# Side-chain recognition between a minibinder and a DUF1311 protein

Target, a DUF1311 domain-containing protein from Hyphomicrobiales: MFKKAKRHIALVAMILIDGPAFAVEQCPVSDAATEKAGGYVEAVLAAVRNAPNCEHAVKILEACQFGDSKTNRLLEIVEGKCEPLFMPKASPAVKTAYKKAQARCDAIAVKNSGTMYQSFAAVCRAGKARDFARKYGQGRG

Starting minibinder, 72 residues: SGEEERKKNELFMHLVRVIKAASKIDPKLGKKLEEVAKNYDLDGKTAEEQYRLLEDVLERMKAIIKEYEKKQ

Computed backbone of the complex, before any changes:
Amino acid sequence: MFKKAKRHIALVAMILIDGPAFAVEQCPVSDAATEKAGGYVEAVLAAVRNAPNCEHAVKILEACQFGDSKTNRLLEIVEGKCEPLFMPKASPAVKTAYKKAQARCDAIAVKNSGTMYQSFAAVCRAGKARDFARKYGQGRG
Amino acid sequence: SGEEERKKNELFMHLVRVIKAASKIDPKLGKKLEEVAKNYDLDGKTAEEQYRLLEDVLERMKAIIKEYEKKQ
Repeated sequence: MFKKAKRHIALVAMILIDGPAFAVEQCPVSDAATEKAGGYVEAVLAAVRNAPNCEHAVKILEACQFGDSKTNRLLEIVEGKCEPLFMPKASPAVKTAYKKAQARCDAIAVKNSGTMYQSFAAVCRAGKARDFARKYGQGRG
Repeated sequence: SGEEERKKNELFMHLVRVIKAASKIDPKLGKKLEEVAKNYDLDGKTAEEQYRLLEDVLERMKAIIKEYEKKQ
């Protein structure tokens, strides 16, 4: 009984306080960057746009997603950095697999109401673009 | 303001981390927490309004986690 109660308290504290802080990295956009860009959304867009590669752009999107449909603005930039790494030389089978992966991501927003799921669907797509660039791309971004 | 937008986004990312941590413990718990987000609409709202909605989400997630803890 004591072990169970102490474990449950520790689990709740770990979940709610910050136990898995390393599961998702913090958004790197500072107050100074926000002020310079004229708003947080614009600062995050600038950060993704200025990312040196596909991998870094995805990390920023994952850390800074908005919880609403505006996350799709980040996704457009990320796909623009990731897709050129694999799409020009992708076989028909790879293109079909990518379209199918994108469709599974889009289903998140179709199957669930609420704007947070639109943000989650965009994050899903960004991850797929990165994964395909890693697997089929010539550059490791 | 930009500070209000950042504060709202920090709370949202906290909720994302809570869901992910819960999912590592028990996928069914993670799913229940994620479903709390259902029907919350943040589009077209001010950062302050979004923050208050997200606080409500967090309070509901806390209640689900506490109930899960009692059943273990």

The site comprised the target's hydrophobic helix around Leu16, the loop at Val24, and patches around Tyr40, Gln65 and Met116. All structures and binding outcomes described here were computed, not measured. Each mutant was built on and compared with the template, the best design up to that point.

## The pocket beside the target's Tyr40

Against the target, the Asn9Gln/Leu33Val/Glu48Lys mutant was predicted to outperform the starting design. In the first helix, Gln9 kept asparagine's hydrogen bonds to the target's Tyr40 and Gln65 backbone, while exchanging the Cys64 backbone for that of Ala63. The binder's Lys8 gained a salt bridge to target Asp68. Positions 33 and 48 made no steady contact, but no substitution could be credited alone. All three entered the template.

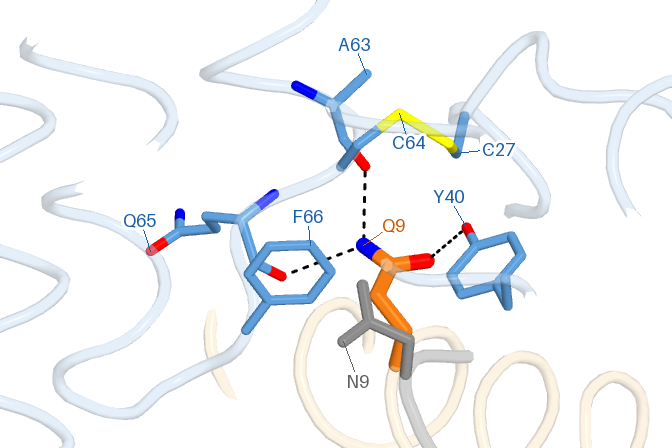
Asn9Gln near target Tyr40, Ala63 and Gln65, with the old side chain gray, the new one orange and target residues blue. Throughout, dashed lines are the polar contacts of just the one model drawn; some don't hold up in repeat predictions, and the text doesn't count them.

## The hydrophobic helix and the Met116 patch

Glu69Leu, placed in the template, left predicted binding about where it was. Near the end of the third helix, glutamate had rested on the target's His8 and Val12, whereas leucine met Ile9, apparently an even exchange. Glu69 stayed.

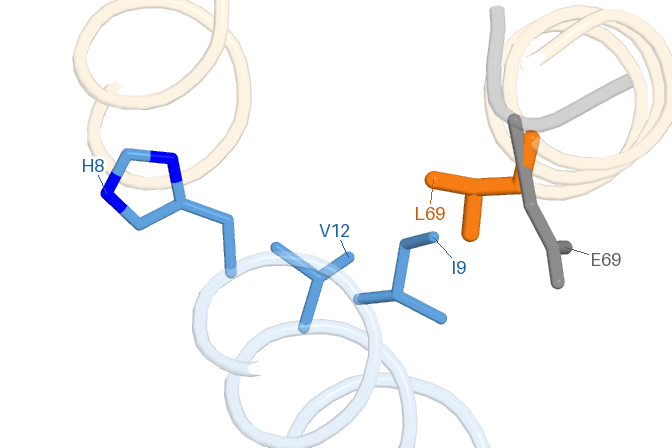
Glu69Leu beside target His8, Ile9 and Val12.

With Lys62Glu, the binder was expected to bind more avidly. The template's third-helix lysine had no steady partner, but glutamate lay against target Leu16, and the binder's Arg17 gained a hydrogen bond to the target's Val24 backbone. Leucine offers no complementary charge, so better seating of the helices was a plausible cause. This mutant became the template.

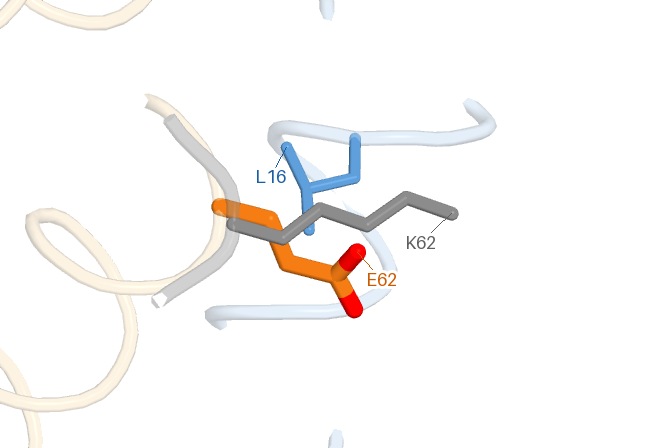
Lys62Glu beside target Leu16.

After Val18Lys, predicted affinity was far lower. The first-helix valine had packed against target Leu16; lysine found no steady contact, and the binder's Glu62 lost Leu16 too. A charged, flexible side chain probably suited this nonpolar surface poorly.

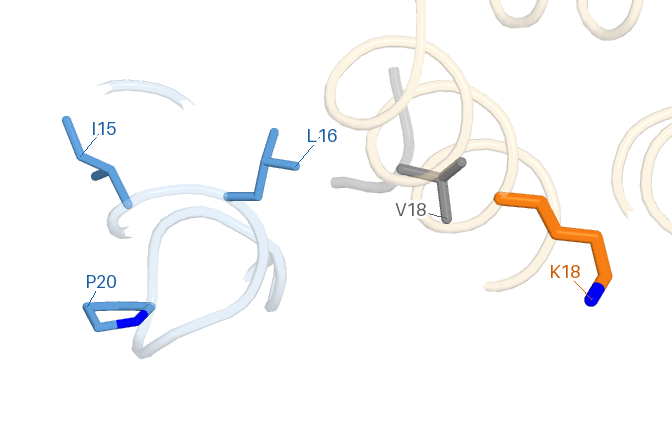
Val18Lys near target Ile15, Leu16 and Pro20.

The Val57Leu mutant performed far worse than the template in the prediction. In the third helix, valine had only grazed target Met116, while leucine packed against it. However, the binder's Lys38 and Asn39 lost contacts with target Asn112 and Ser113, respectively, suggesting that the extra bulk disturbed the binder's loop.

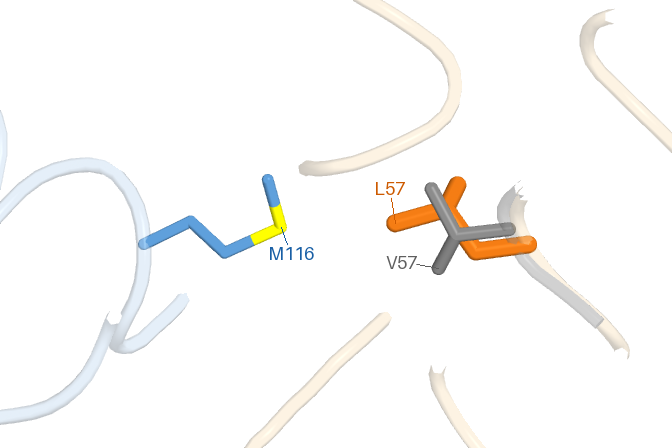
Val57Leu beside target Met116.

Ala37Lys, Leu42Gln and Glu69Val together shifted modelled binding very unfavorably. Positions 37 and 42 both lost their packing on target Met116, and Val69 gave up glutamate's contacts with target His8, Ile9 and Val12. With both patches affected, the cost could not be apportioned.

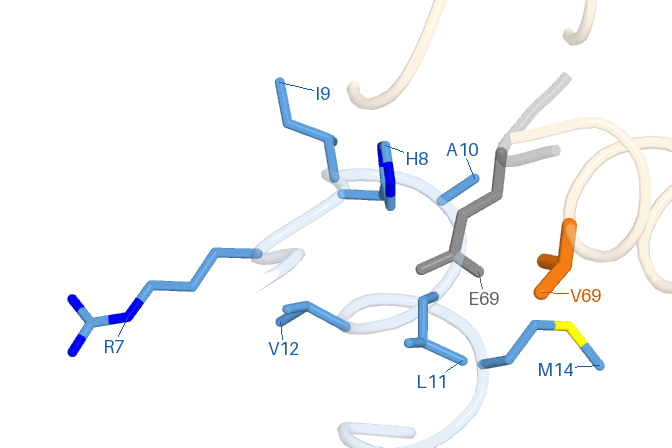
Glu69Val near target His8, Ile9 and Val12.

## The Val24 loop

With Arg17Trp, the binder was predicted to bind much less avidly. From the first helix, arginine had donated hydrogen bonds to the backbone of target Val24 and Glu25. Tryptophan bonded to the Ile15 backbone instead and spread across Gly19, Pro20, Ala23 and Val24. Broad packing apparently could not replace arginine's polar anchoring.

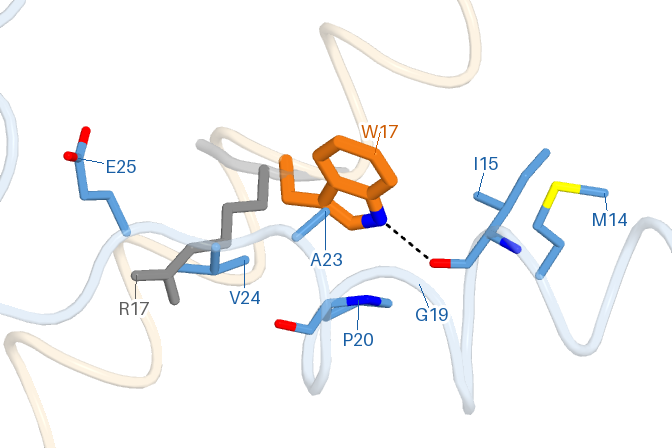
Arg17Trp near target Ile15, Pro20, Val24 and Glu25.

After Arg17Val, computed affinity was also far lower. Valine touched target Gly19 and Phe22 but had no side-chain donor, and the binder's Met13 and Lys20 lost target Val24. The failure of both large and small replacements pointed to arginine's particular hydrogen bonds.

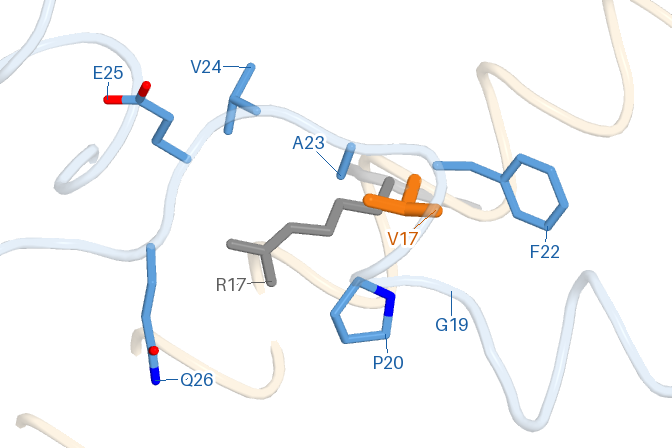
Arg17Val near target Gly19, Phe22, Val24 and Glu25.

## The first helix and its neighboring contacts

The Gln9Leu/His14Val/Asn39Arg mutant fared far worse than the template in the model. Leu9 still touched target Tyr40 but could not supply glutamine's hydrogen bonds. Val14 lost a faint contact with target Leu16, and Arg39 lost the backbone pairing with target Ser113. The whole binder shifted, obscuring individual contributions.

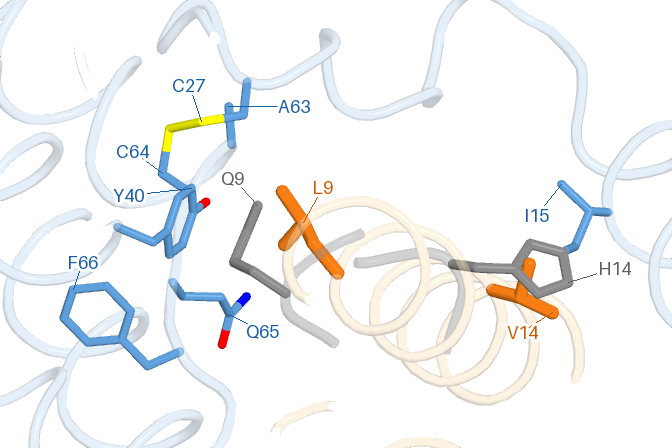
Gln9Leu and His14Val near target Ile15, Tyr40, Ala63 and Gln65.

Glu5Arg, Arg6Gln and Gln9Asn, placed in the template, strongly weakened predicted binding. Arg5 took over position 6's salt bridge to target Asp31 but abandoned target Lys70, and Gln6 moved to target Gln26. The shorter Asn9 kept bonds to target Tyr40 and Ala63 but lost Gln65. The original charge arrangement probably fitted better, although the reversion at position 9 may have contributed.

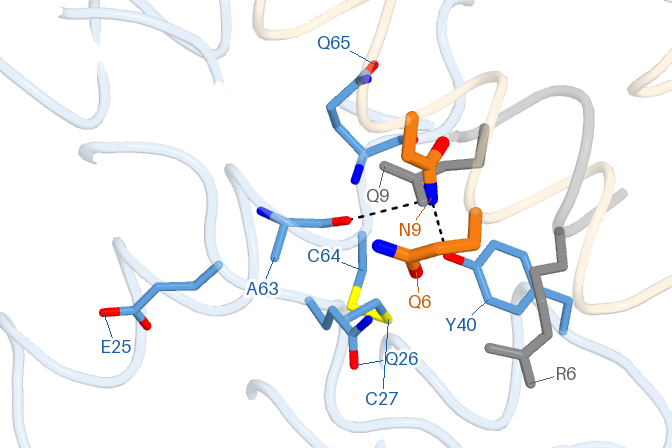
Gln9Asn and Arg6Gln near target Gln26, Tyr40, Ala63 and Gln65.

With Lys20Ile, Ile25Phe and Gln50Lys, much weaker binding was expected. Ile20 lost target Val24, and Phe25 kept target Leu11 while trading Ile15 for Arg7. Lys50 replaced a hydrogen bond to target Asp68 with a salt bridge, but approached the like-charged Lys70. The binder's Lys8 lost its own bridge to Asp68, possibly through competition.

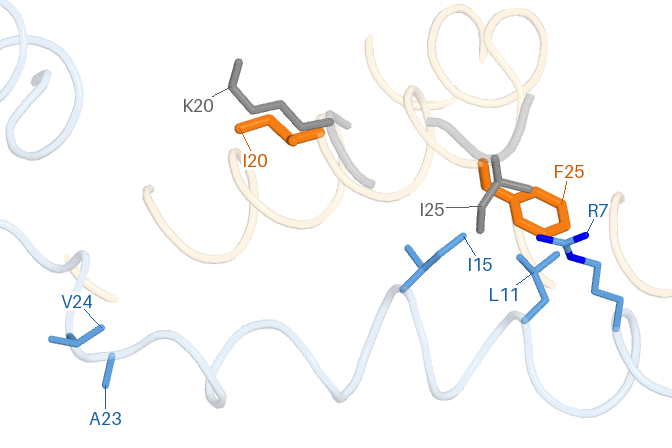
Ile25Phe and Lys20Ile near target Arg7, Leu11, Ile15 and Val24.

After Phe12Thr, Arg17Leu and Gln50Arg, predicted affinity fell sharply. No reliable binding arrangement emerged, so new contacts could not be interpreted. The template's Phe12 had bridged the target's Gln65–Gly67 loop, Met116 and Phe120, a span threonine was unlikely to fill, but Arg17's hydrogen bonds had also been removed.

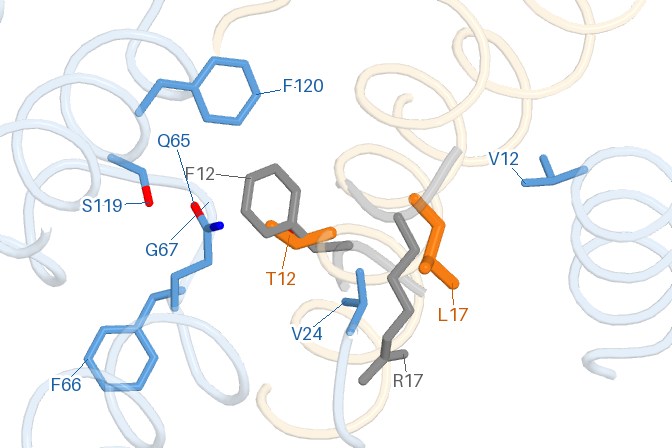
Phe12Thr and Arg17Leu near target Val24, Gln65, Phe66 and Phe120.

Against the target, the Arg17Leu/Tyr40Asn/Asp41Tyr mutant was predicted to perform far below the template. Leu17 touched target Val24 without hydrogen bonding. In the binder's loop, Asn40 preserved the backbone bonds to target Thr115 but lost Met116, while Tyr41 leaned on target Gly114. The result agreed with the earlier Arg17 mutants without isolating that position.

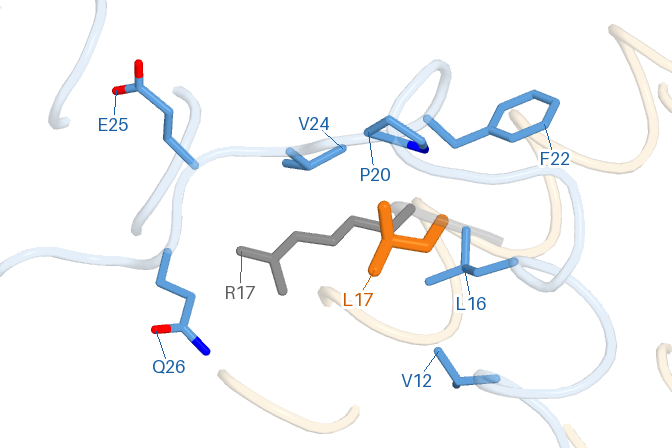
Arg17Leu near target Val24 and Glu25.

Gln9Trp, Ala37Ser and Ile65Val together shifted computed binding unfavorably. Trp9 lay on target Tyr40 without glutamine's hydrogen bonds, Ser37 kept target Met116 and added Tyr117, and the smaller Val65 lost target Ile15. Either the polar loss or the thinner packing could have been responsible.

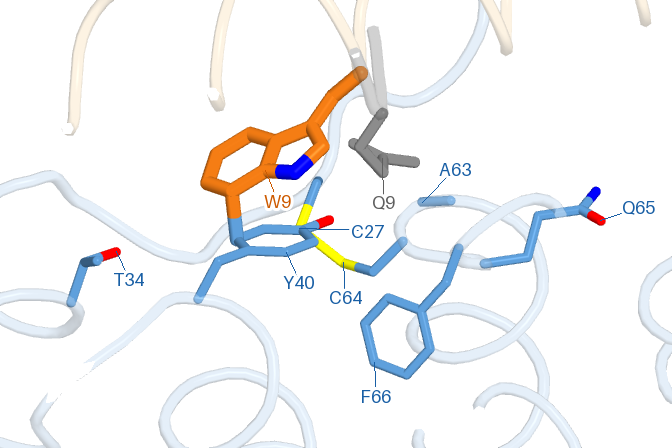
Gln9Trp near target Tyr40, Ala63, Cys64 and Gln65.

With Met13Gln, the binder was expected to bind much as before. Glutamine retained methionine's packing on target Val24 and Ala63, lost Gln65, and bonded to the backbone of Glu25, Glu62 and Ala63. These bonds may only have repaid the cost of taking an amide out of water. Met13 stayed.

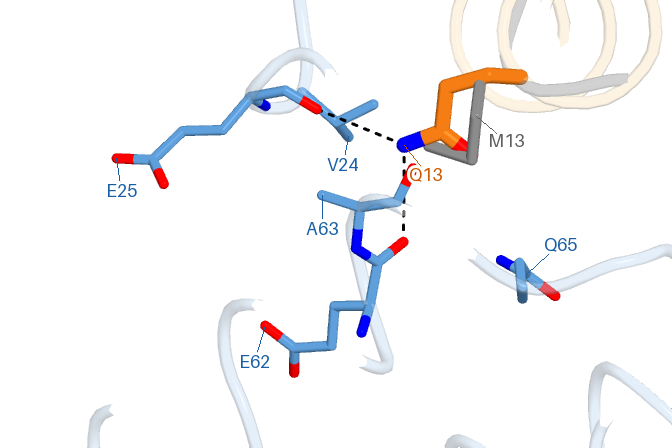
Met13Gln among target Val24, Glu25, Glu62, Ala63 and Gln65.

## The Thr115–Phe120 segment

After Ala21Arg, Glu34Ser and Ala37Lys, modelled affinity was much lower. Arg21 left target Ile15 for Phe22. In the second helix, Ser34 kept only its backbone bond to target Tyr117, while Lys37 reached target Met116, Tyr117 and Phe120. The binder's Phe12, Met13 and Ile25 each lost a contact, suggesting that the larger side chains unsettled the first helix.

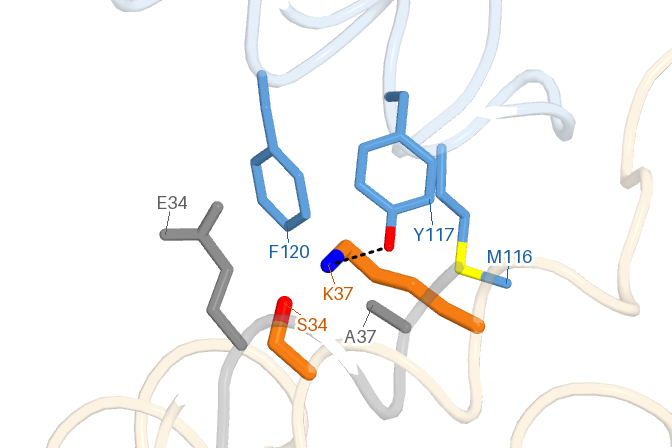
Ala37Lys and Glu34Ser beside target Met116, Tyr117 and Phe120.

The Leu15Arg/Tyr40Arg/Asp41Glu mutant was predicted to perform far worse than the template. Arg15 only brushed target Met116, and Glu41, like aspartate, scarcely met target Thr115. Arg40 lost both the backbone bonds to Thr115 and the packing on Met116, and the binder shifted position. Added charge near this methionine may have disrupted the loop's fit.

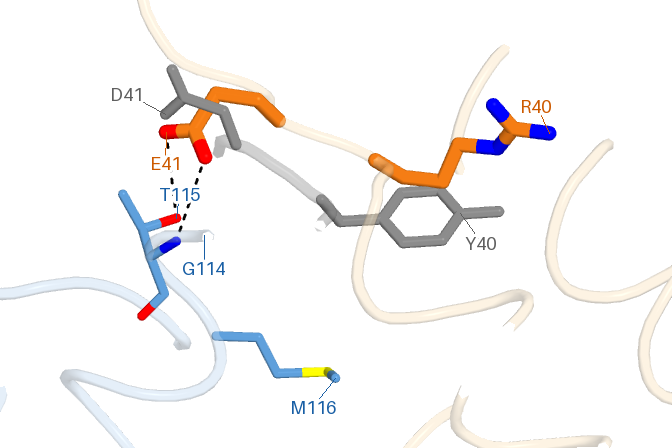
Tyr40Arg and Asp41Glu near target Gly114, Thr115 and Met116.

## The interface as a whole

The best design carried Asn9Gln, Leu33Val, Glu48Lys and Lys62Glu. It was predicted to bind far better than the starting minibinder, with a confidently modelled interface.

Final sequence: SGEEERKKQELFMHLVRVIKAASKIDPKLGKKVEEVAKNYDLDGKTAKEQYRLLEDVLERMEAIIKEYEKKQ

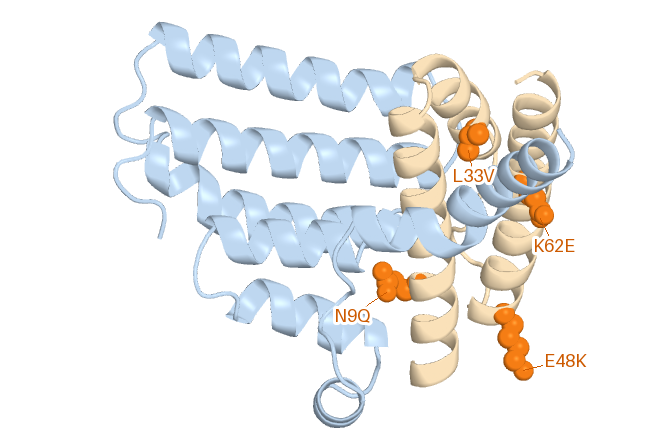
The final complex, with the target pale blue, the binder pale orange and side chains differing from the start as orange spheres.

The predictions favored a binder that combined backbone recognition with closely fitted nonpolar packing. Single substitutions gave the clearest evidence: arginine at binder position 17 for the target's Val24–Glu25 backbone, valine at 18 and glutamate at 62 against target Leu16, and valine rather than leucine at 57. Position 13 tolerated methionine or glutamine, and position 69 glutamate or leucine.

Combined substitutions supported, less directly, an amide at binder position 9, preferably glutamine, an aromatic Phe12, and Ala21, Ile25 and Ile65 along the target's hydrophobic helix. They also favored a small Ala37, with the binder's Tyr40 and Leu42 packing on target Met116 and bonding to Thr115 through their backbones. The binder's Glu5, Arg6 and Lys8 complemented target Lys70, Asp31 and Asp68. The changes to avoid were nonpolar replacements at positions 9 and 17, lysine at 18, and extra bulk or positive charge around target Met116.